The binder covers a surface of helices and loops on a Marinomonas protein with three ankyrin repeats, where aromatic and aliphatic side chains lie among polar and charged ones.

Target sequence: MSNMNSSSHELQETLNQLTNDYIESEDLGDGHTLLVAACFDNDLDALKIFHKKGVDFTVRNHIGTSTLEACAMNGSIECLSYILENHIVDEMINEQEPMSGFYPAFYAASQNFEDCYNLLKQYGADVNMEGPFDKTASEVLQLIKEQAN

The binder is a nanobody of 124 residues, starting as: DVQLVESGGGLVQAGGSLRLSCAASGFTLNDLFVLWGRQAPGKGREWVSGIEGIEGDIAYASSVKGRFTISRDNAKNTLYLQMNNLKPEDTALYYCARLAFRDEVDSPSDLHHWGQGTQVTVSS

Predicted starting complex, target first:
Amino acid sequence: MSNMNSSSHELQETLNQLTNDYIESEDLGDGHTLLVAACFDNDLDALKIFHKKGVDFTVRNHIGTSTLEACAMNGSIECLSYILENHIVDEMINEQEPMSGFYPAFYAASQNFEDCYNLLKQYGADVNMEGPFDKTASEVLQLIKEQAN
Amino acid sequence: DVQLVESGGGLVQAGGSLRLSCAASGFTLNDLFVLWGRQAPGKGREWVSGIEGIEGDIAYASSVKGRFTISRDNAKNTLYLQMNNLKPEDTALYYCARLAFRDEVDSPSDLHHWGQGTQVTVSS
């Protein structure tokens, strides 16, 4: 007999067997890593396994994407909440991606993920910090919401 | 589904010009943050120029400001980079990218998508 619980358990057993360096840094294709991909995919079960294993959540993938940025750009509210509530990467909440100048709240605003934007703000994101194109995350969210009509 | 295809690279003498094109398919350039980046031999990727999709504002890296011009043709769904007064230091693989896409996605790579690039070689 197979069901979703059996497949999920087998996947979790596989993740538990991987090294932290592999989870943080192995290029799975196109610069993505397991850690950052879990954030993109809002895969909270994988994220909790990584946290329990002591995986370093400050490691950016090979594109330069952080865990907070990945959550913000794809609306991964459950993973974002977990990371912020557990204070896993507080020092990164206002970090700008070197390649673009985007910071996590700027990504959330640009994608119109207001729940992620508000959560980041609640945990100390400076949404009025000047970002790329001489804009702030708060300005971008307002502009995006106006264009959604 | 999402593709970015760069073209227009080649070998050019210092002081020369090239125009790069980036044809996009599977999404509309008009409502996205799009950019040109480059990677020189033995160096990391660096940002060159971008257009934000909200108001159409344009930005340039300081190393290319005044020499390069980004533009887009929304009817052709194509991003351009006009490169003038080229220098040997501009030798790199040039690629276009999109950042922050709001349409449906199948994987993380659909959000941060980079083209395969076009080689620009500037000889002295």

All structures and binding outcomes here come from a predictive model, and none is measured. Residues are numbered sequentially along each chain, not by an antibody scheme. Each design is made from the baseline, the best sequence so far, and compared with it.

The first design changes I to S at position 54, in CDR2, and predicted binding is weaker. Isoleucine rests against the target's V140, L143 and I144, with a backbone hydrogen bond to Q147. The serine variant cannot be placed reliably, so lost hydrophobic contact is only a likely explanation.

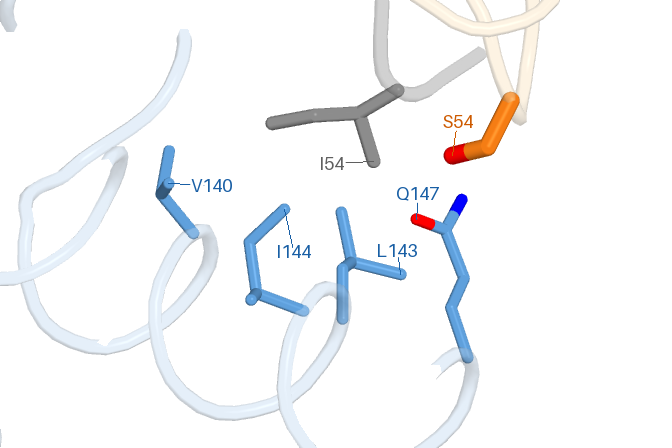
I to S at position 54, with the old side chain gray, the new one orange, and target V140, L143, I144 and Q147 blue. Here and below, any dashes link polar atoms that lie close in one sampled model; the text counts only contacts that most of the models share.

With P to N at position 108, in CDR3, predicted binding is essentially unchanged. Proline lies against the target's A37, F40 and D41, whereas asparagine only grazes M1 and D41. That packing appears dispensable, but the baseline keeps proline.

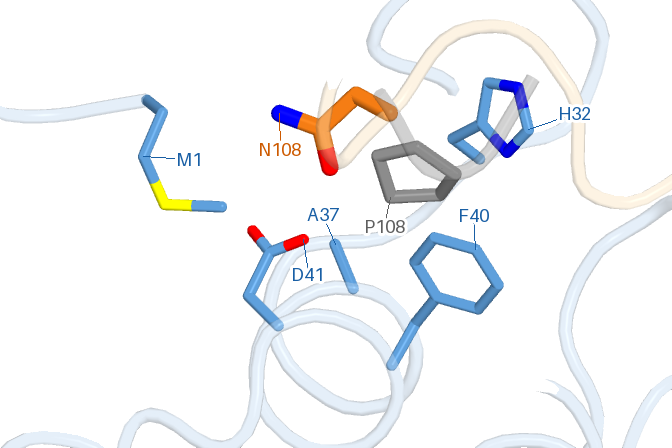
P to N at position 108, with target A37, F40 and D41.

Changing F to R at position 101, in CDR3, makes predicted binding much stronger. Phenylalanine offers a backbone hydrogen bond to target Q111, while arginine only brushes Q111 and I144. Elsewhere, binder L32 gains contact with target S110 and Q111, and binder L35 with target M99, so the benefit may be indirect. This design becomes the baseline.

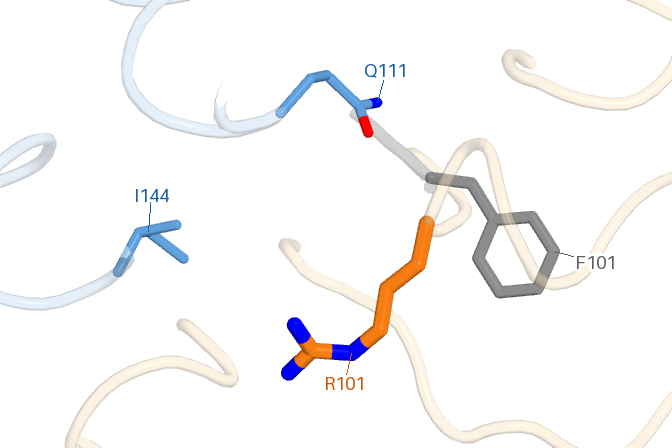
F to R at position 101, with target Q111 and I144.

Next comes E to K at position 55, in CDR2, and the predicted effect is neutral. The salt bridge to target K135 disappears, while contact with L143 survives. New packing of binder W47 against target P132 and F133 may offset the loss. The change is not kept.

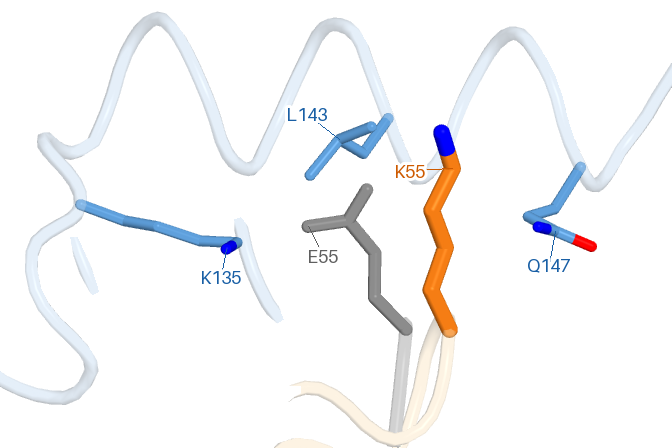
E to K at position 55, with target K135, L143 and Q147.

E to D at position 52, also in CDR2, leaves predicted affinity about level. The shorter acid still touches target F133 and pairs with K135, apparently doing the same job. The baseline stands.

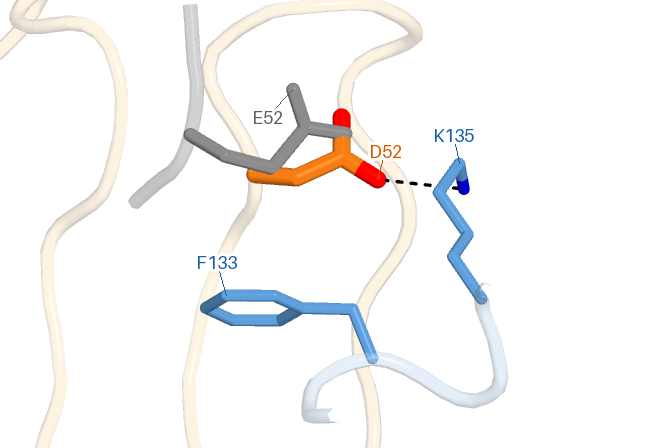
E to D at position 52, with target F133 and K135.

After H to L at position 112, in CDR3, predicted binding is improved. Histidine leans on target M73, whereas leucine lightly touches I63, T65 and Y107. A nonpolar side chain may suit these largely hydrophobic neighbours, though such faint contacts explain little. Leucine joins R101 in the baseline.

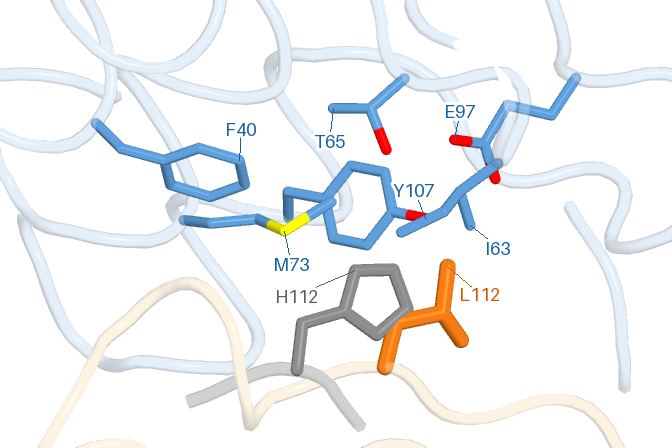
H to L at position 112, with target I63, T65, M73 and Y107.

Pairing E to L at position 55 with A to Y at position 59 lowers predicted affinity. Leucine keeps contact with target L143, and tyrosine reaches beyond F133 to D134 and K135, hydrogen bonding to the lysine. However, binder positions 52, 55 and 57 all lose their salt bridges to that lysine. This plausibly outweighs the gain, though neither change can be blamed alone.

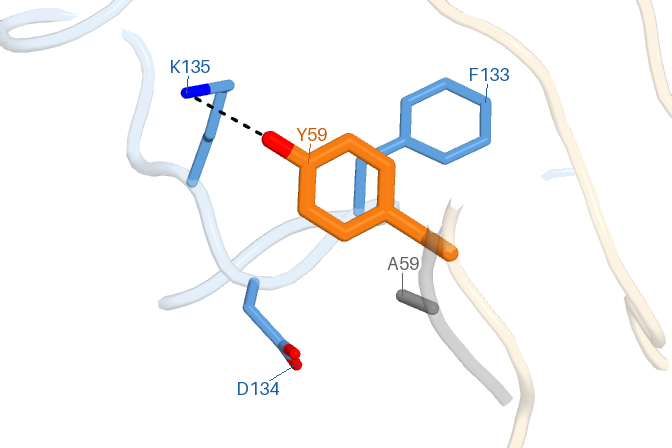
A to Y at position 59, with target F133, D134 and K135.

Combining L to F at position 99 with P to A at position 108 has no clear predicted effect. Phenylalanine retains target Y107 and trades F102 for M73 and Q111, while alanine meets target F40 and N74 as proline does. Neither is carried forward.

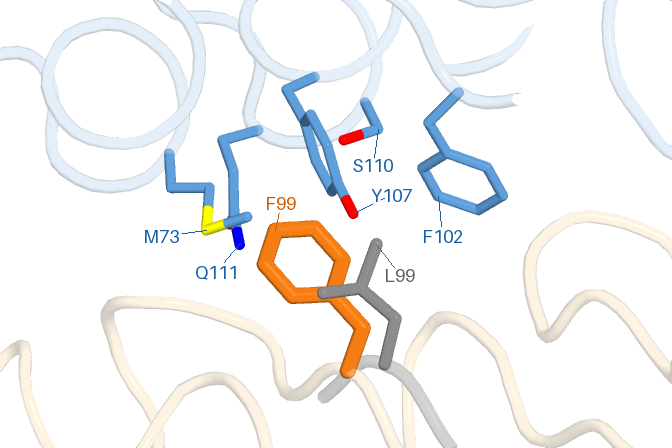
L to F at position 99, with target M73, F102, Y107 and Q111.

A design with L to F at position 111 and L to D at position 112 is far less likely to bind, by the model. Phenylalanine gives up leucine's packing against target M73 and only skims Y107. Aspartate brings a charge against the hydrophobic target I63, where shedding water could be costly. Either change, or both, may be responsible.

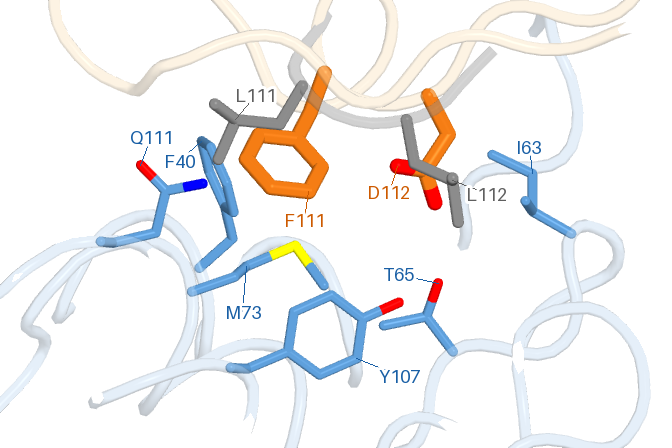
L to F at position 111 and L to D at position 112, with target I63, M73 and Y107.

For P to S at position 108, predicted binding is about the same. Serine preserves the contacts with target F40 and N74 and adds hydrogen bonds to D41 and the F40 backbone. Such bonds may merely replace those made with water. Proline stays.

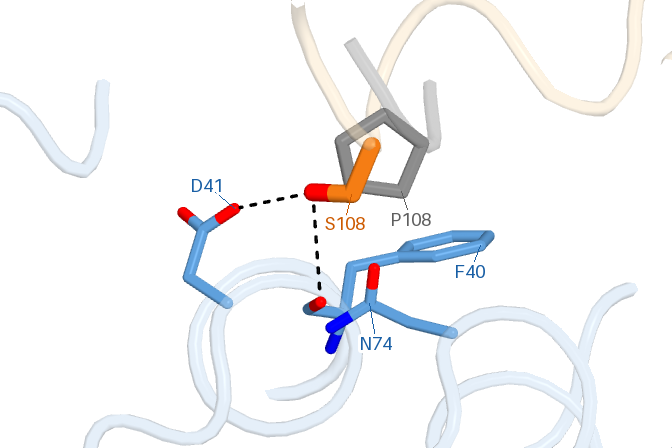
P to S at position 108, with target F40, D41 and N74.

Changing R to G at position 101 reduces predicted binding. In the current baseline, arginine hydrogen bonds to target Q147, but glycine finds no lasting contact. Binder R102 also loses its backbone hydrogen bond to target Q111, suggesting that glycine loosens the loop.

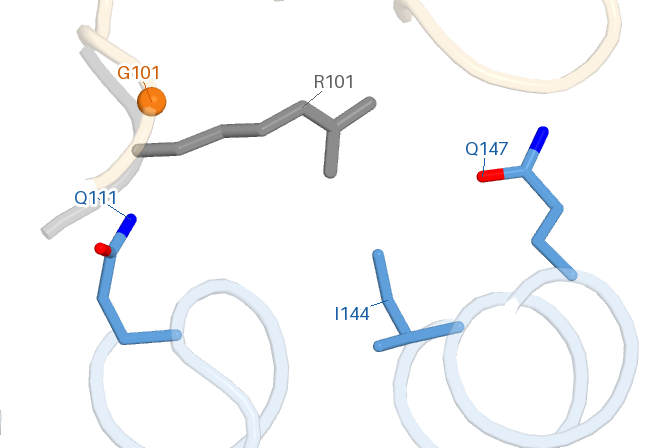
R to G at position 101, with target Q111, I144 and Q147.

With G to Q at position 50, in CDR2, the predicted effect is strongly negative. Glycine sits just within reach of target F133. There may be no room for a large side chain, but the variant yields no dependable structure to confirm this.

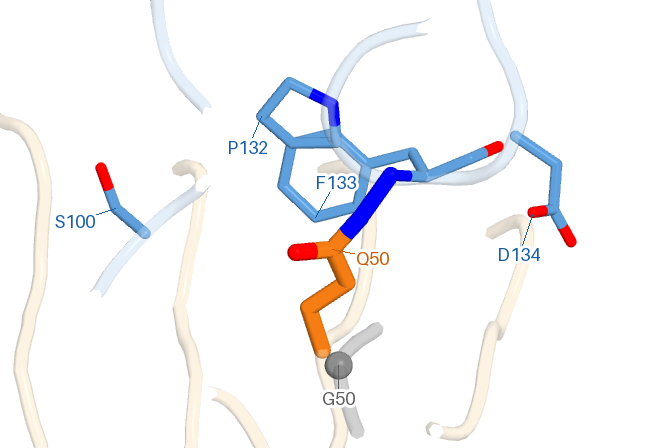
G to Q at position 50, with target S100, P132, F133 and D134.

A to E at position 100, in CDR3, gives weaker predicted binding. Both residues make the same backbone hydrogen bond to target Q111, so the contacts do not explain the result.

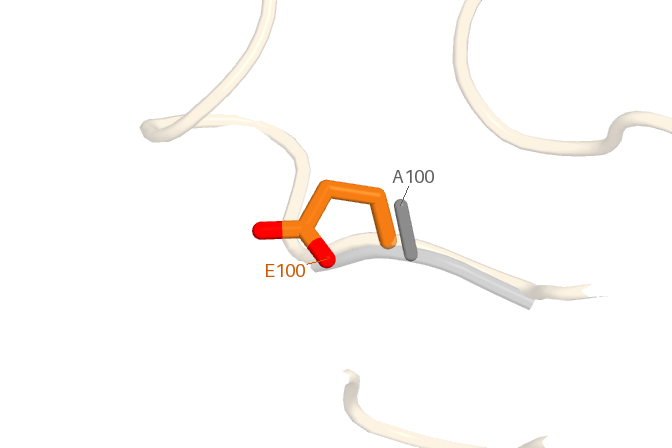
A to E at position 100, with no target residue near enough to draw.

When E to L at position 52 accompanies A to S at position 100, predicted affinity is lower. Serine keeps the backbone bond to target Q111. Leucine still touches target F133 and K135 but cannot form a salt bridge, and binder E55 loses its bridge too. Lost charge pairing is a reasonable suspect, although serine may contribute.

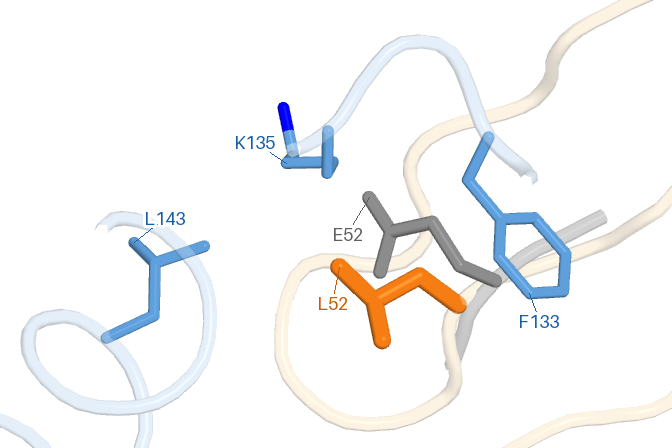
E to L at position 52, with target F133, K135 and L143.

Together, E to D at position 52 and E to K at position 55 make predicted binding stronger. Aspartate holds the salt bridge to target K135, while lysine gives up that pairing and stays against L143. In the binder's framework, R45 gains target P98, and W47 exchanges target M99 for F133. Neither change helped alone on an earlier baseline, so they may depend on each other or on binder L112. Both enter the baseline.

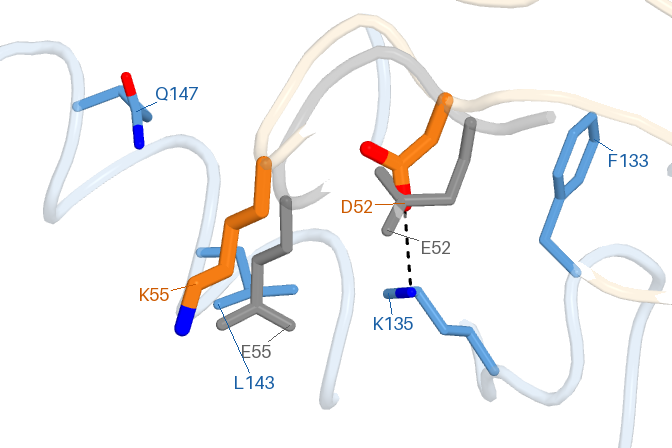
E to D at position 52 and E to K at position 55, with target F133, K135 and L143.

L to F at position 112 sharply reduces predicted binding. Leucine lightly contacts target I63, T65, M73, E97 and Y107, whereas the ring settles against M99, S100 and F102. Binder F33 meanwhile loses target F106 and S110, suggesting that the extra bulk disturbs packing elsewhere.

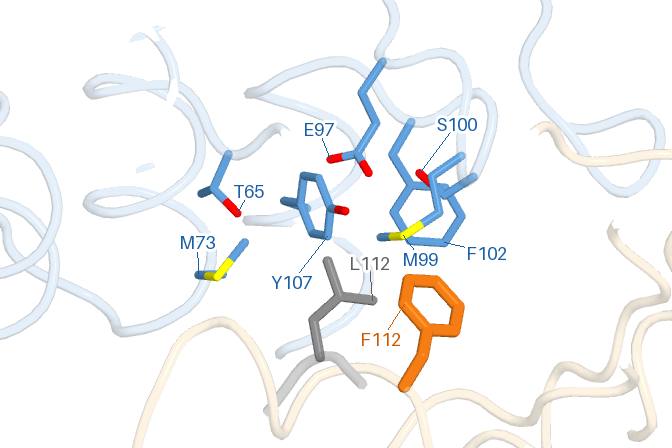
L to F at position 112, with target M73, M99, S100, F102 and Y107.

The best design carries D52, K55, R101 and L112, and its predicted binding is much stronger than that of the start, with a confidently modelled interface.

Its sequence: DVQLVESGGGLVQAGGSLRLSCAASGFTLNDLFVLWGRQAPGKGREWVSGIDGIKGDIAYASSVKGRFTISRDNAKNTLYLQMNNLKPEDTALYYCARLARRDEVDSPSDLLHWGQGTQVTVSS

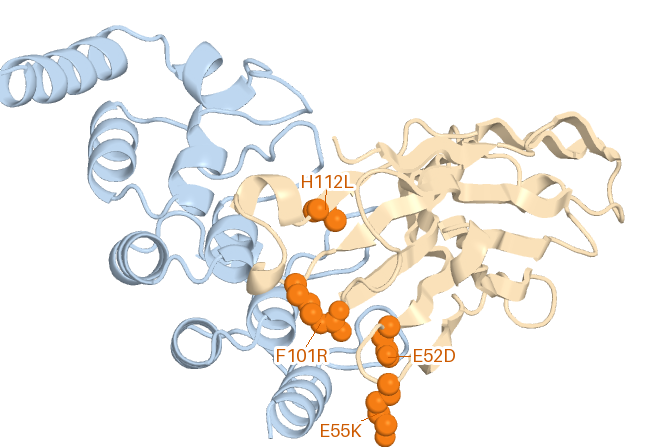
The whole final complex, with the target pale blue, the binder pale orange, and side chains that differ from the start as orange spheres.

Against this target, the predictions favor broad hydrophobic coverage. The binder's aromatic F33 and aliphatic L35 cover target F102 and F133, while framework R45, W47, Y95 and W114 gather around the target's M99 loop. Binder I54 supplies a branched nonpolar side chain for target L143 and I144, and binder L111 does so for target M73. The main polar links run from acids at binder positions 52 and 57 to target K135, and from the CDR3 backbone to target Q111.

On the binder, the predictions also favor arginine at 101, leucine at 112, glycine at 50, alanine at 100, and lysine at 55 when aspartate occupies 52. Position 108 tolerates several small or polar residues. The changes to avoid, by the model, are serine at 54, glycine at 101, glutamine at 50, glutamate at 100, phenylalanine at 112, phenylalanine at 111 combined with aspartate at 112, and combinations that break the salt bridge between position 52 and target K135.